Designing a minibinder against a bacterial signal peptide prediction protein, one substitution at a time

The target is a protein annotated as "Signal peptide prediction", from Maioricimonas rarisocia, and the sequence shown may be one domain of it.

Target sequence: MGEPRLIHALRRTAGILWASPYTLLGLCIGGVGLCSGGRVRMRDGVIQFYDGGTKWFVQRLPGGQFALAITFGHVVLGQTDASLDISHRHELVHVRQYERWGPLFGPTYLLCSLVLWIMGRRPYRDNPFEVEAYEADRGV

Starting binder, 82 residues: SPPYVEVEPGMTLKEAADYARENGIKYVIAEFPASMFTREQLETGKLDKDSIGEEIREDYEPQQIFFLSLNGVAVIFRVLPR

Predicted structure:
């Protein structure tokens, strides 16, 4: 049973607005990247920045040399188009997590990682948000 | 299906290219020791086609290097048509 078109549109709009503080941050970073030799494309409702200044920025973050891409709301910052293609399923999960958690995504993610670190577990790999994204890579 | 395949132990890069072509897979990811690459390659994440072995140059175009650990990297290859 599909939901009525109006209710679907309202839910999508609410999710976009709910995640919008992070989407705006991503647009600011990606926009600076465009001015610094970067590129942009659109895929599956996500704005993707890559190459040039965007690649430089991702590589300079702590642990960024291990990351193919980083998600901010409905923006994904990737090193290259290949890294965006490879990480696409993983990053889409983060986009949906931003839609669910909105402004609380960042604090909740960090709290989960802190608790895991205190428990002697892996703050990134065991984080529930990352576990959900990795399981999507295995196909579901 | 995913747009990539990771090279498994016992699989050659030529076998991976054939597998990718047969299954419509765009990229192959292979692991290498970081010591095989120059500092510039590692810092930029870029490889030229001339930087890879002659035997696989017709099969692959290298796209990017990224770190798996302090001593190990992965190379993303775009699979070329026959």

Every structure and every verdict below is a prediction model's view of the interface, not a laboratory result.

The first design changed one residue in the binder's third strand, Leu68 to Ile. Applied to this binder, the substitution was predicted to be neutral for binding the target. Binder Leu68 only grazed target Phe66, and Ile in its place did the same. The two side chains are equally greasy and nearly equal in size, which probably explains why so little changed. The starting binder remained the current lead.

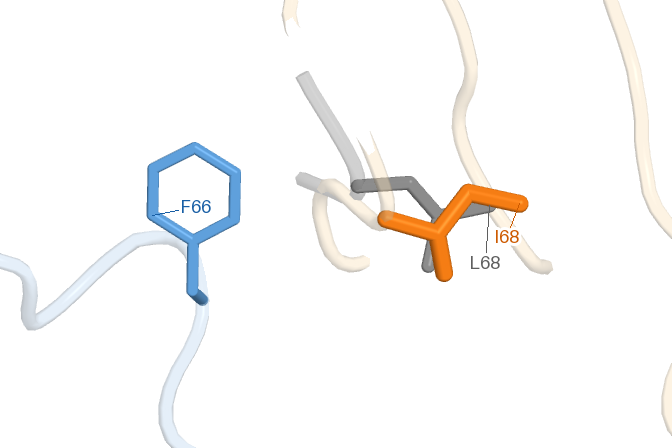
Close-up of binder Leu68 to Ile, with the old side chain in gray, the new one in orange and target Phe66 in blue. Each close-up shows one of several predicted models, with close polar atoms joined by dashes; the text follows the consensus of the predictions, so the two can differ.

The second design moved one position along the same strand, with Phe67 to Gln. Set against the current lead, it was predicted to be worse. Binder Phe67 had lain against target Gln65 and Phe66, and its backbone had hydrogen-bonded to the backbone of Gln65. With Gln there, the model showed no lasting contact with the target at this position. A polar side chain is likely a poor replacement for an aromatic ring beside target Phe66. The lead was unchanged.

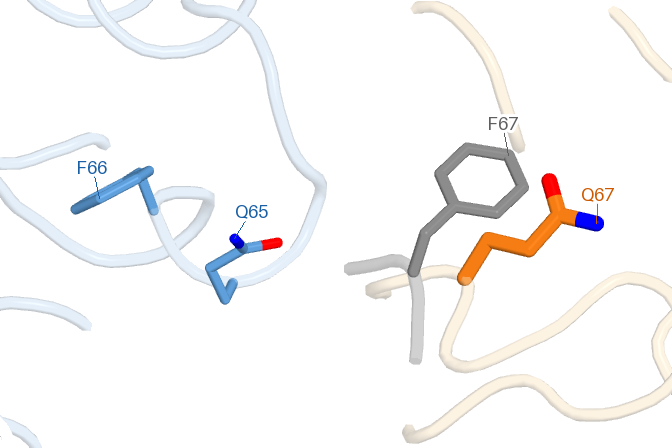
Close-up of binder Phe67 to Gln, with target Gln65 and Phe66.

The third design tried a different residue at the same position, Phe67 to Leu. The binder with this substitution was expected to bind the target less avidly than the current lead. Leu still rested against target Gln65 and Phe66, but the backbone hydrogen bond to Gln65 was no longer seen. Leu is greasy but smaller than Phe and has no ring, so being hydrophobic was apparently not enough here. The lead kept Phe67.

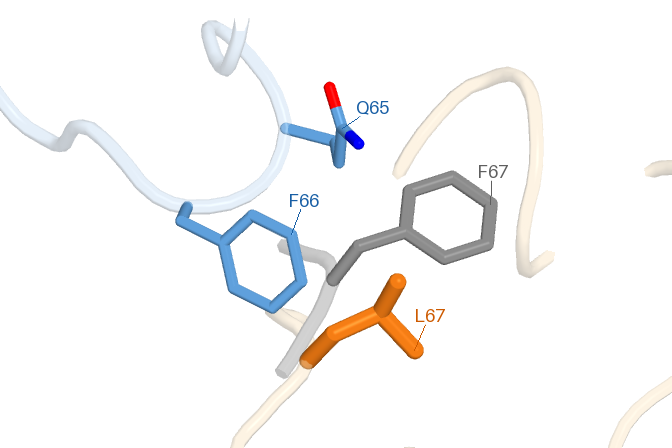
Close-up of binder Phe67 to Leu, with target Gln65 and Phe66.

The next design placed a large ring near the end of the third strand, with Ser69 to Phe. The predicted effect of this substitution on binding was detrimental. Binder Ser69 had made only slight contact with target Phe66, whereas the new Phe lay against target Arg125. Elsewhere, binder Gln64 gained a contact with target Gln79. The model therefore showed more contact and still a weaker design, and the contacts do not explain why. Ser69 stayed in the lead.

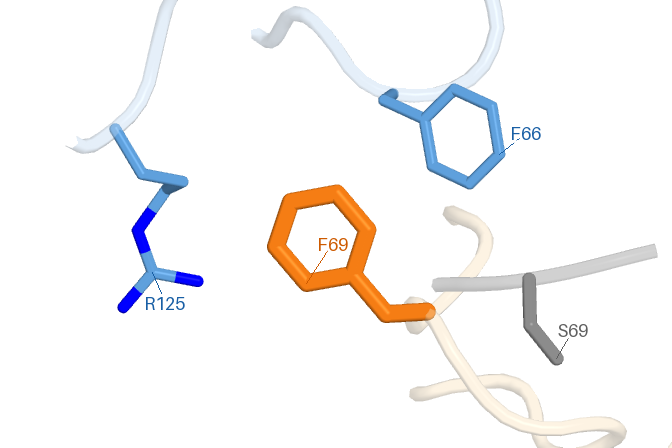
Close-up of binder Ser69 to Phe, with target Phe66 and Arg125.

The fifth design reversed a charge in a binder loop, with Lys26 to Glu. Applied to this binder, the substitution was predicted to be detrimental to binding the target. Binder Lys26 had formed a salt bridge with target Asp85. Glu put a negative charge close to that same negative residue, and the likely cost was an attraction turned into a repulsion. A new contact between binder Gln64 and target Gln79 did not make up for it. Lys26 was retained.

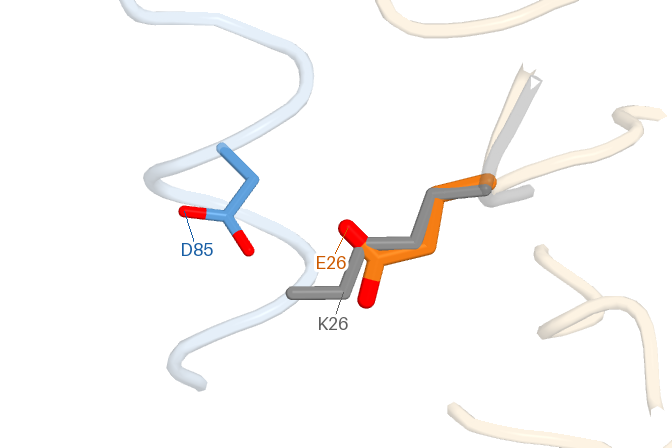
Close-up of binder Lys26 to Glu, with target Asp85.

The sixth design enlarged a side chain in the binder's fourth strand, with Ile76 to Phe. Compared with the current lead, it was predicted to be far worse. Binder Ile76 had sat against target Ile86, one compact greasy side chain against another. With Phe, the model could no longer place this residue with any confidence. The larger, flat ring may simply not fit where Ile did, though an uncertain structure cannot show this directly. The lead kept Ile76.

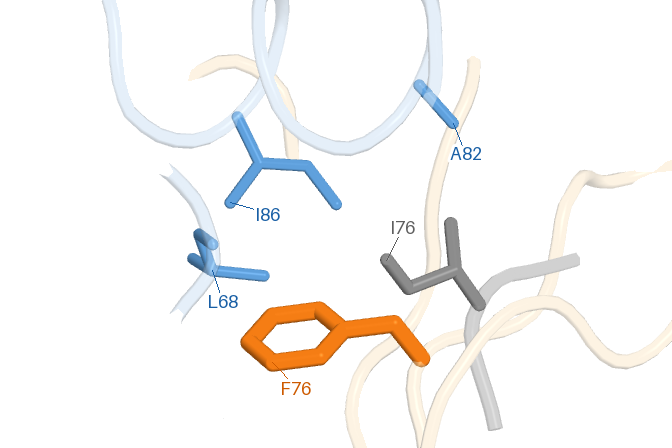
Close-up of binder Ile76 to Phe, with target Leu68, Ala82 and Ile86.

The seventh design made a small change in the loop after the third strand, Leu70 to Ile. The binder carrying it was expected to bind the target as avidly as the current lead. Neither binder Leu70 nor its replacement had a lasting contact with the target. A swap between two similar hydrophobic residues away from the interface would be expected to matter little. The lead was not updated.

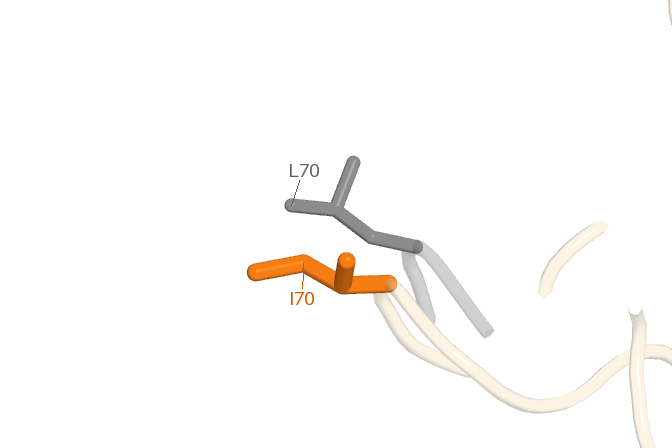
Close-up of binder Leu70 to Ile, where no target residue is close enough to be drawn.

The eighth design exchanged one aromatic residue for a larger one in the second strand, Tyr27 to Trp. The predicted effect on binding was unfavorable. Binder Tyr27 had lain against target Ala82, Asp85 and Ile86 and hydrogen-bonded to Asp85. Trp kept all of this and also reached target Asp81. Other contacts disappeared, however: the backbone bond from binder Thr44 to target Lys55, the contact of binder Gln63 with Ala82, and the hydrogen bond from binder Gln64 to Gln79. The bulkier ring may have disturbed its surroundings. Tyr27 remained.

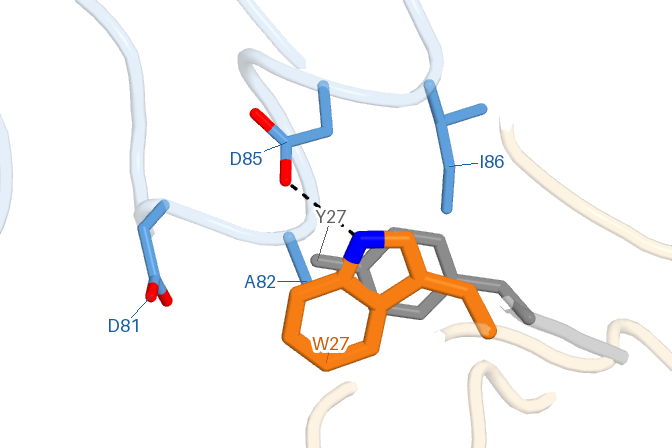
Close-up of binder Tyr27 to Trp, with target Asp81, Ala82, Asp85 and Ile86.

The ninth design combined two substitutions, Tyr4 to Arg in the first strand and Ile29 to Thr in the second. Applied together to this binder, they were predicted to be neutral for binding the target. Both original residues had rested against target Ile86. Arg4 still did so, while Thr29 made only slight contact. The long Arg side chain probably kept enough contact to hold the balance, but the pair was tested only together, so one change could be masking the other. Neither was carried forward.

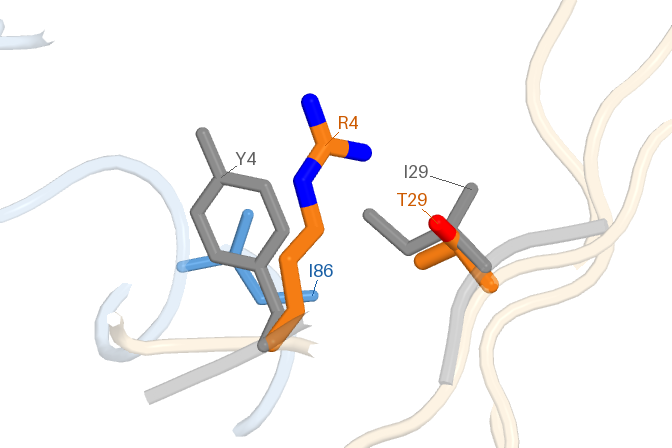
Close-up of binder Tyr4 to Arg and Ile29 to Thr, with target Ile86.

The tenth design also held two substitutions, Lys49 to Arg in a loop and Phe66 to Tyr in the third strand. Measured against the current lead, the pair was predicted to be better. Binder residue 49 had no lasting contact with the target before or after, and both Phe66 and Tyr66 lay against target Leu68. The listed contacts were therefore the same, and they do not explain the gain. Nor can it be assigned to either change alone. Both substitutions entered the new lead.

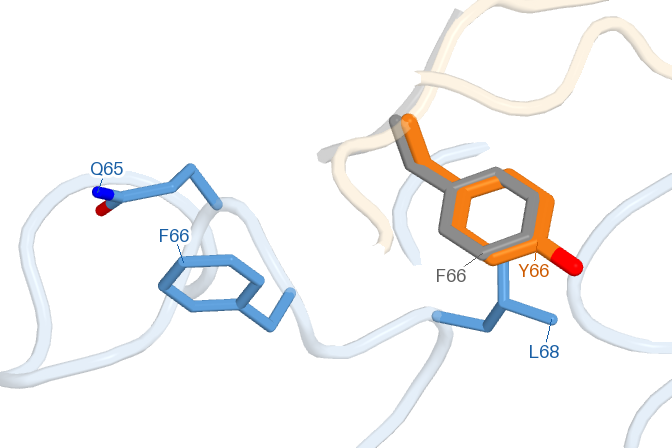
Close-up of binder Phe66 to Tyr, with target Gln65, Phe66 and Leu68.

The next design, built on that new lead, altered the loop near the start of the binder with Pro3 to Val. It was expected to bind the target as avidly as the current lead. Binder Pro3 had only brushed target Asp85 and Ile86, and Val settled more firmly against Asp85. A greasy side chain beside a charged one probably offers little, which would fit the flat result. Pro3 stayed.

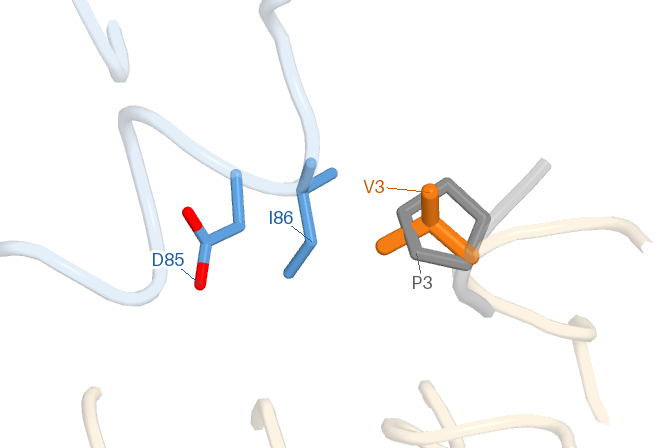
Close-up of binder Pro3 to Val, with target Asp85 and Ile86.

The twelfth design paired Tyr27 to Phe in the second strand with Phe67 to Gly in the third. The predicted effect on binding was strongly detrimental. Binder Tyr27 had hydrogen-bonded to target Asp85, and binder Phe67 had covered target Gln65 and Phe66. In the new design, neither position could be placed with confidence. Phe lacks the hydroxyl group of Tyr, and Gly has no side chain to offer, so both changes plausibly hurt, but their shares cannot be separated. The lead kept both original residues.

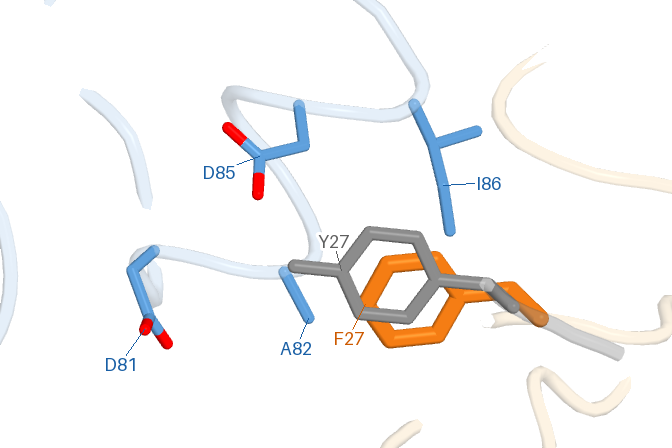
Close-up of binder Tyr27 to Phe, with target Asp81, Ala82, Asp85 and Ile86.

The thirteenth design trimmed a side chain in the binder's second helix, with Thr44 to Ala. Applied to this binder, the substitution was predicted to be neutral for binding the target. The backbone at binder position 44 hydrogen-bonded to target Lys55 and Gln59, and it did so equally with Ala. Because these bonds come from the backbone, losing the Thr side chain would be expected to cost little. Thr44 stayed in the lead.

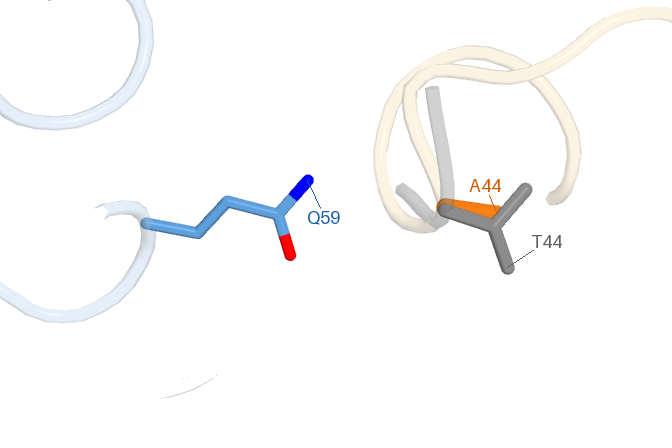
Close-up of binder Thr44 to Ala, with target Gln59.

The fourteenth design joined Leu68 to His in the third strand with Arg78 to Lys in the fourth. Set beside the current lead, it was predicted to be far worse. Binder Arg78 had formed a salt bridge with target Asp81, and Lys78, though also positive, made no lasting contact. His68 lost the slight touch on target Phe66. Backbone bonds from binder Thr44 to Lys55 and from binder Phe67 to Gln65 also vanished, as did the bond from binder Gln64 to Gln79, while binder Ile65 gained a contact with Phe66. The lost salt bridge is a likely contributor, but the two changes were never separated. Neither was kept.

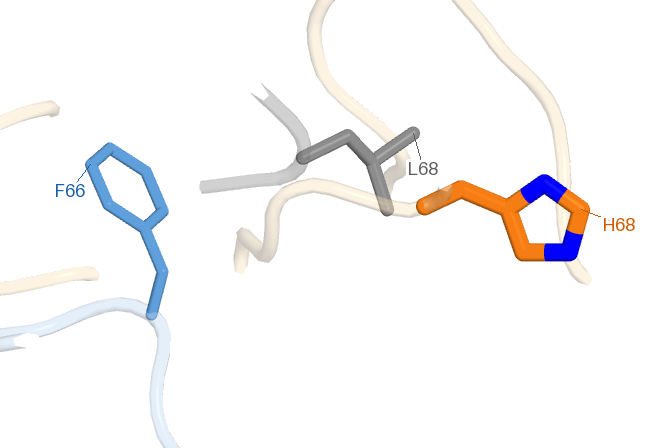
Close-up of binder Leu68 to His, with target Phe66.

The fifteenth design changed two neighbors in the third strand, Tyr66 to Phe and Phe67 to Ile. This binder was expected to bind the target far less avidly than the current lead. Phe66 still lay against target Leu68, as Tyr66 had. Ile67 touched target Phe66 but lost Gln65, including the backbone hydrogen bond. Replacing the ring at position 67 with a smaller side chain probably did part of the damage, though the pairing leaves the share of position 66 open. Tyr66 and Phe67 were both retained.

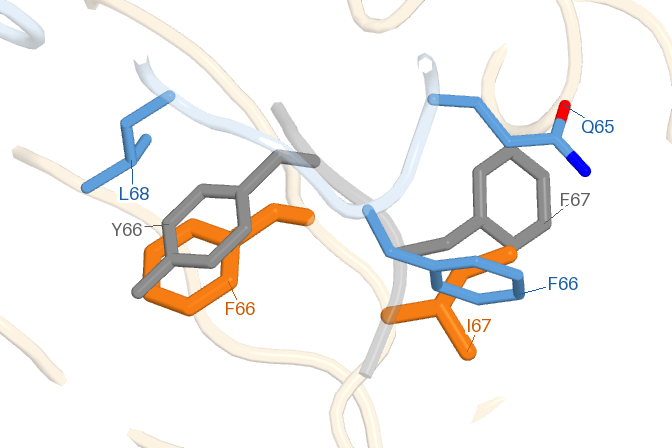
Close-up of binder Phe67 to Ile and Tyr66 to Phe, with target Gln65, Phe66 and Leu68.

The sixteenth design tested position 66 alone, with Tyr66 to Lys. The predicted effect of the substitution on binding was severely unfavorable. Lys66 still lay against target Leu68, but two contacts were lost elsewhere: binder Ile29 with Ile86, and the backbone bond from binder Phe67 to Gln65. A charged side chain is probably a poor partner for greasy Leu68, even when it stays within reach. The lead kept Tyr66.

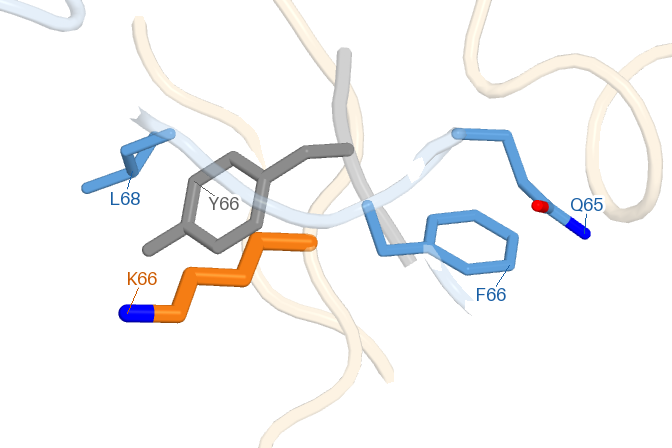
Close-up of binder Tyr66 to Lys, with target Gln65, Phe66 and Leu68.

The seventeenth design reversed a charge in the loop after the second helix, with Lys46 to Glu. Applied to this binder, the substitution was predicted to be beneficial for binding the target. Binder Lys46 had lightly touched target Lys55, placing two positive charges near each other. Glu46 instead formed a salt bridge with Lys55. Turning a repulsion into an attraction is the likely reason for the gain. Glu46 joined the lead.

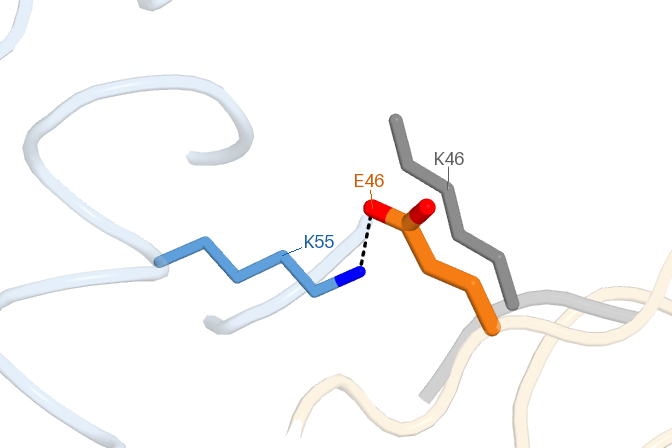
Close-up of binder Lys46 to Glu, with target Lys55.

The eighteenth design returned to the third strand with Phe67 to Glu. Compared with the current lead, it was predicted to be far worse. Glu67 kept none of the contacts Phe67 had made with target Gln65 and Phe66. The backbone bond from binder Thr44 to Lys55 and the hydrogen bond from binder Gln64 to Gln79 were lost as well. A charged side chain is likely ill suited to a spot beside an aromatic residue. Phe67 stayed.

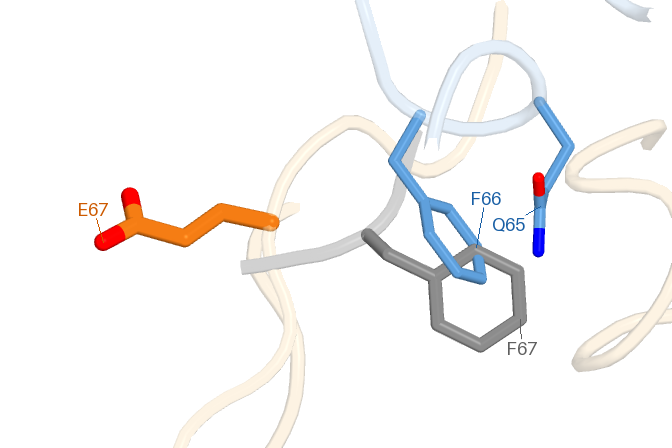
Close-up of binder Phe67 to Glu, with target Gln65 and Phe66.

The nineteenth design replaced a polar residue in the third strand, with Gln64 to Leu. The binder with this substitution was expected to bind the target more avidly than the current lead. Binder Gln64 had hydrogen-bonded to target Gln79 and Thr80 and rested against Thr80. Leu64 gave up the hydrogen bonds but lay against both residues. Greasy contact may be worth more here than those polar bonds. Leu64 was carried forward.

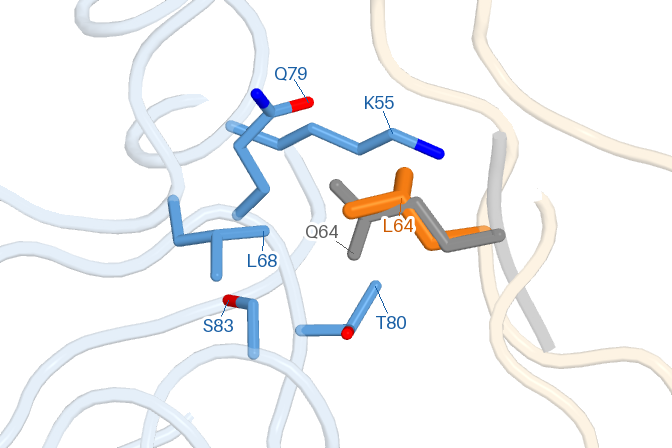
Close-up of binder Gln64 to Leu, with target Lys55, Leu68, Gln79, Thr80 and Ser83.

That was the last trial, and its design was the overall best. It differs from the starting binder by Lys46 to Glu, Lys49 to Arg, Gln64 to Leu and Phe66 to Tyr, and is predicted to bind far better than the start.

Final binder: SPPYVEVEPGMTLKEAADYARENGIKYVIAEFPASMFTREQLETGELDRDSIGEEIREDYEPQLIYFLSLNGVAVIFRVLPR

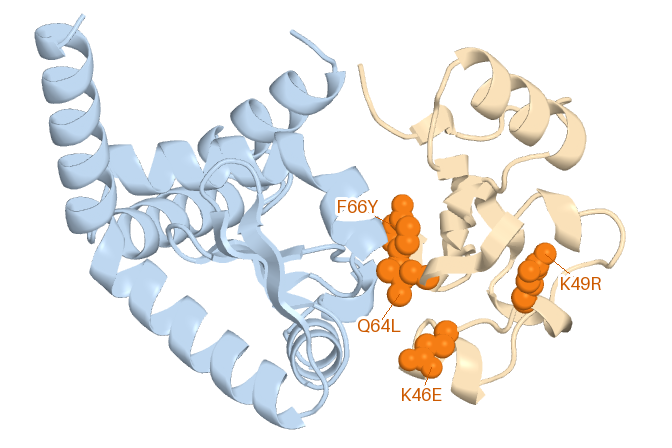
The whole final complex, with the target in pale blue, the binder in pale orange and the side chains that differ from the start as orange spheres.

Taken together, the predictions favor a binder that meets this target with greasy and aromatic side chains in the middle and matched charges around them. Position 67 of the binder carries much of the interface and favors Phe, beside target Gln65 and Phe66. Gln, Leu and Glu each did worse there alone, and Gly and Ile did worse in pairs. Position 66, against target Leu68, favors an aromatic residue. Lys was strongly disfavored, while the preference for Tyr over Phe rests only on paired changes. Position 76 favors compact Ile against target Ile86, and Phe should be avoided. Position 27 favors Tyr, near target Asp85. Trp was worse, and Phe was tried only alongside another change. Position 64 favors Leu over Gln.

Charges should oppose those of the target: Lys at position 26 facing Asp85, and Glu at position 46 facing Lys55. Arg at position 78, facing Asp81, also looks worth keeping, though Lys there was tested only with a second substitution. Phe at position 69 is best avoided, for reasons the contacts do not reveal. Some positions look more forgiving: Val at 3, Ala at 44, and Ile at 68 or 70 made no predicted difference, nor did Arg at 4 and Thr at 29 when tried together.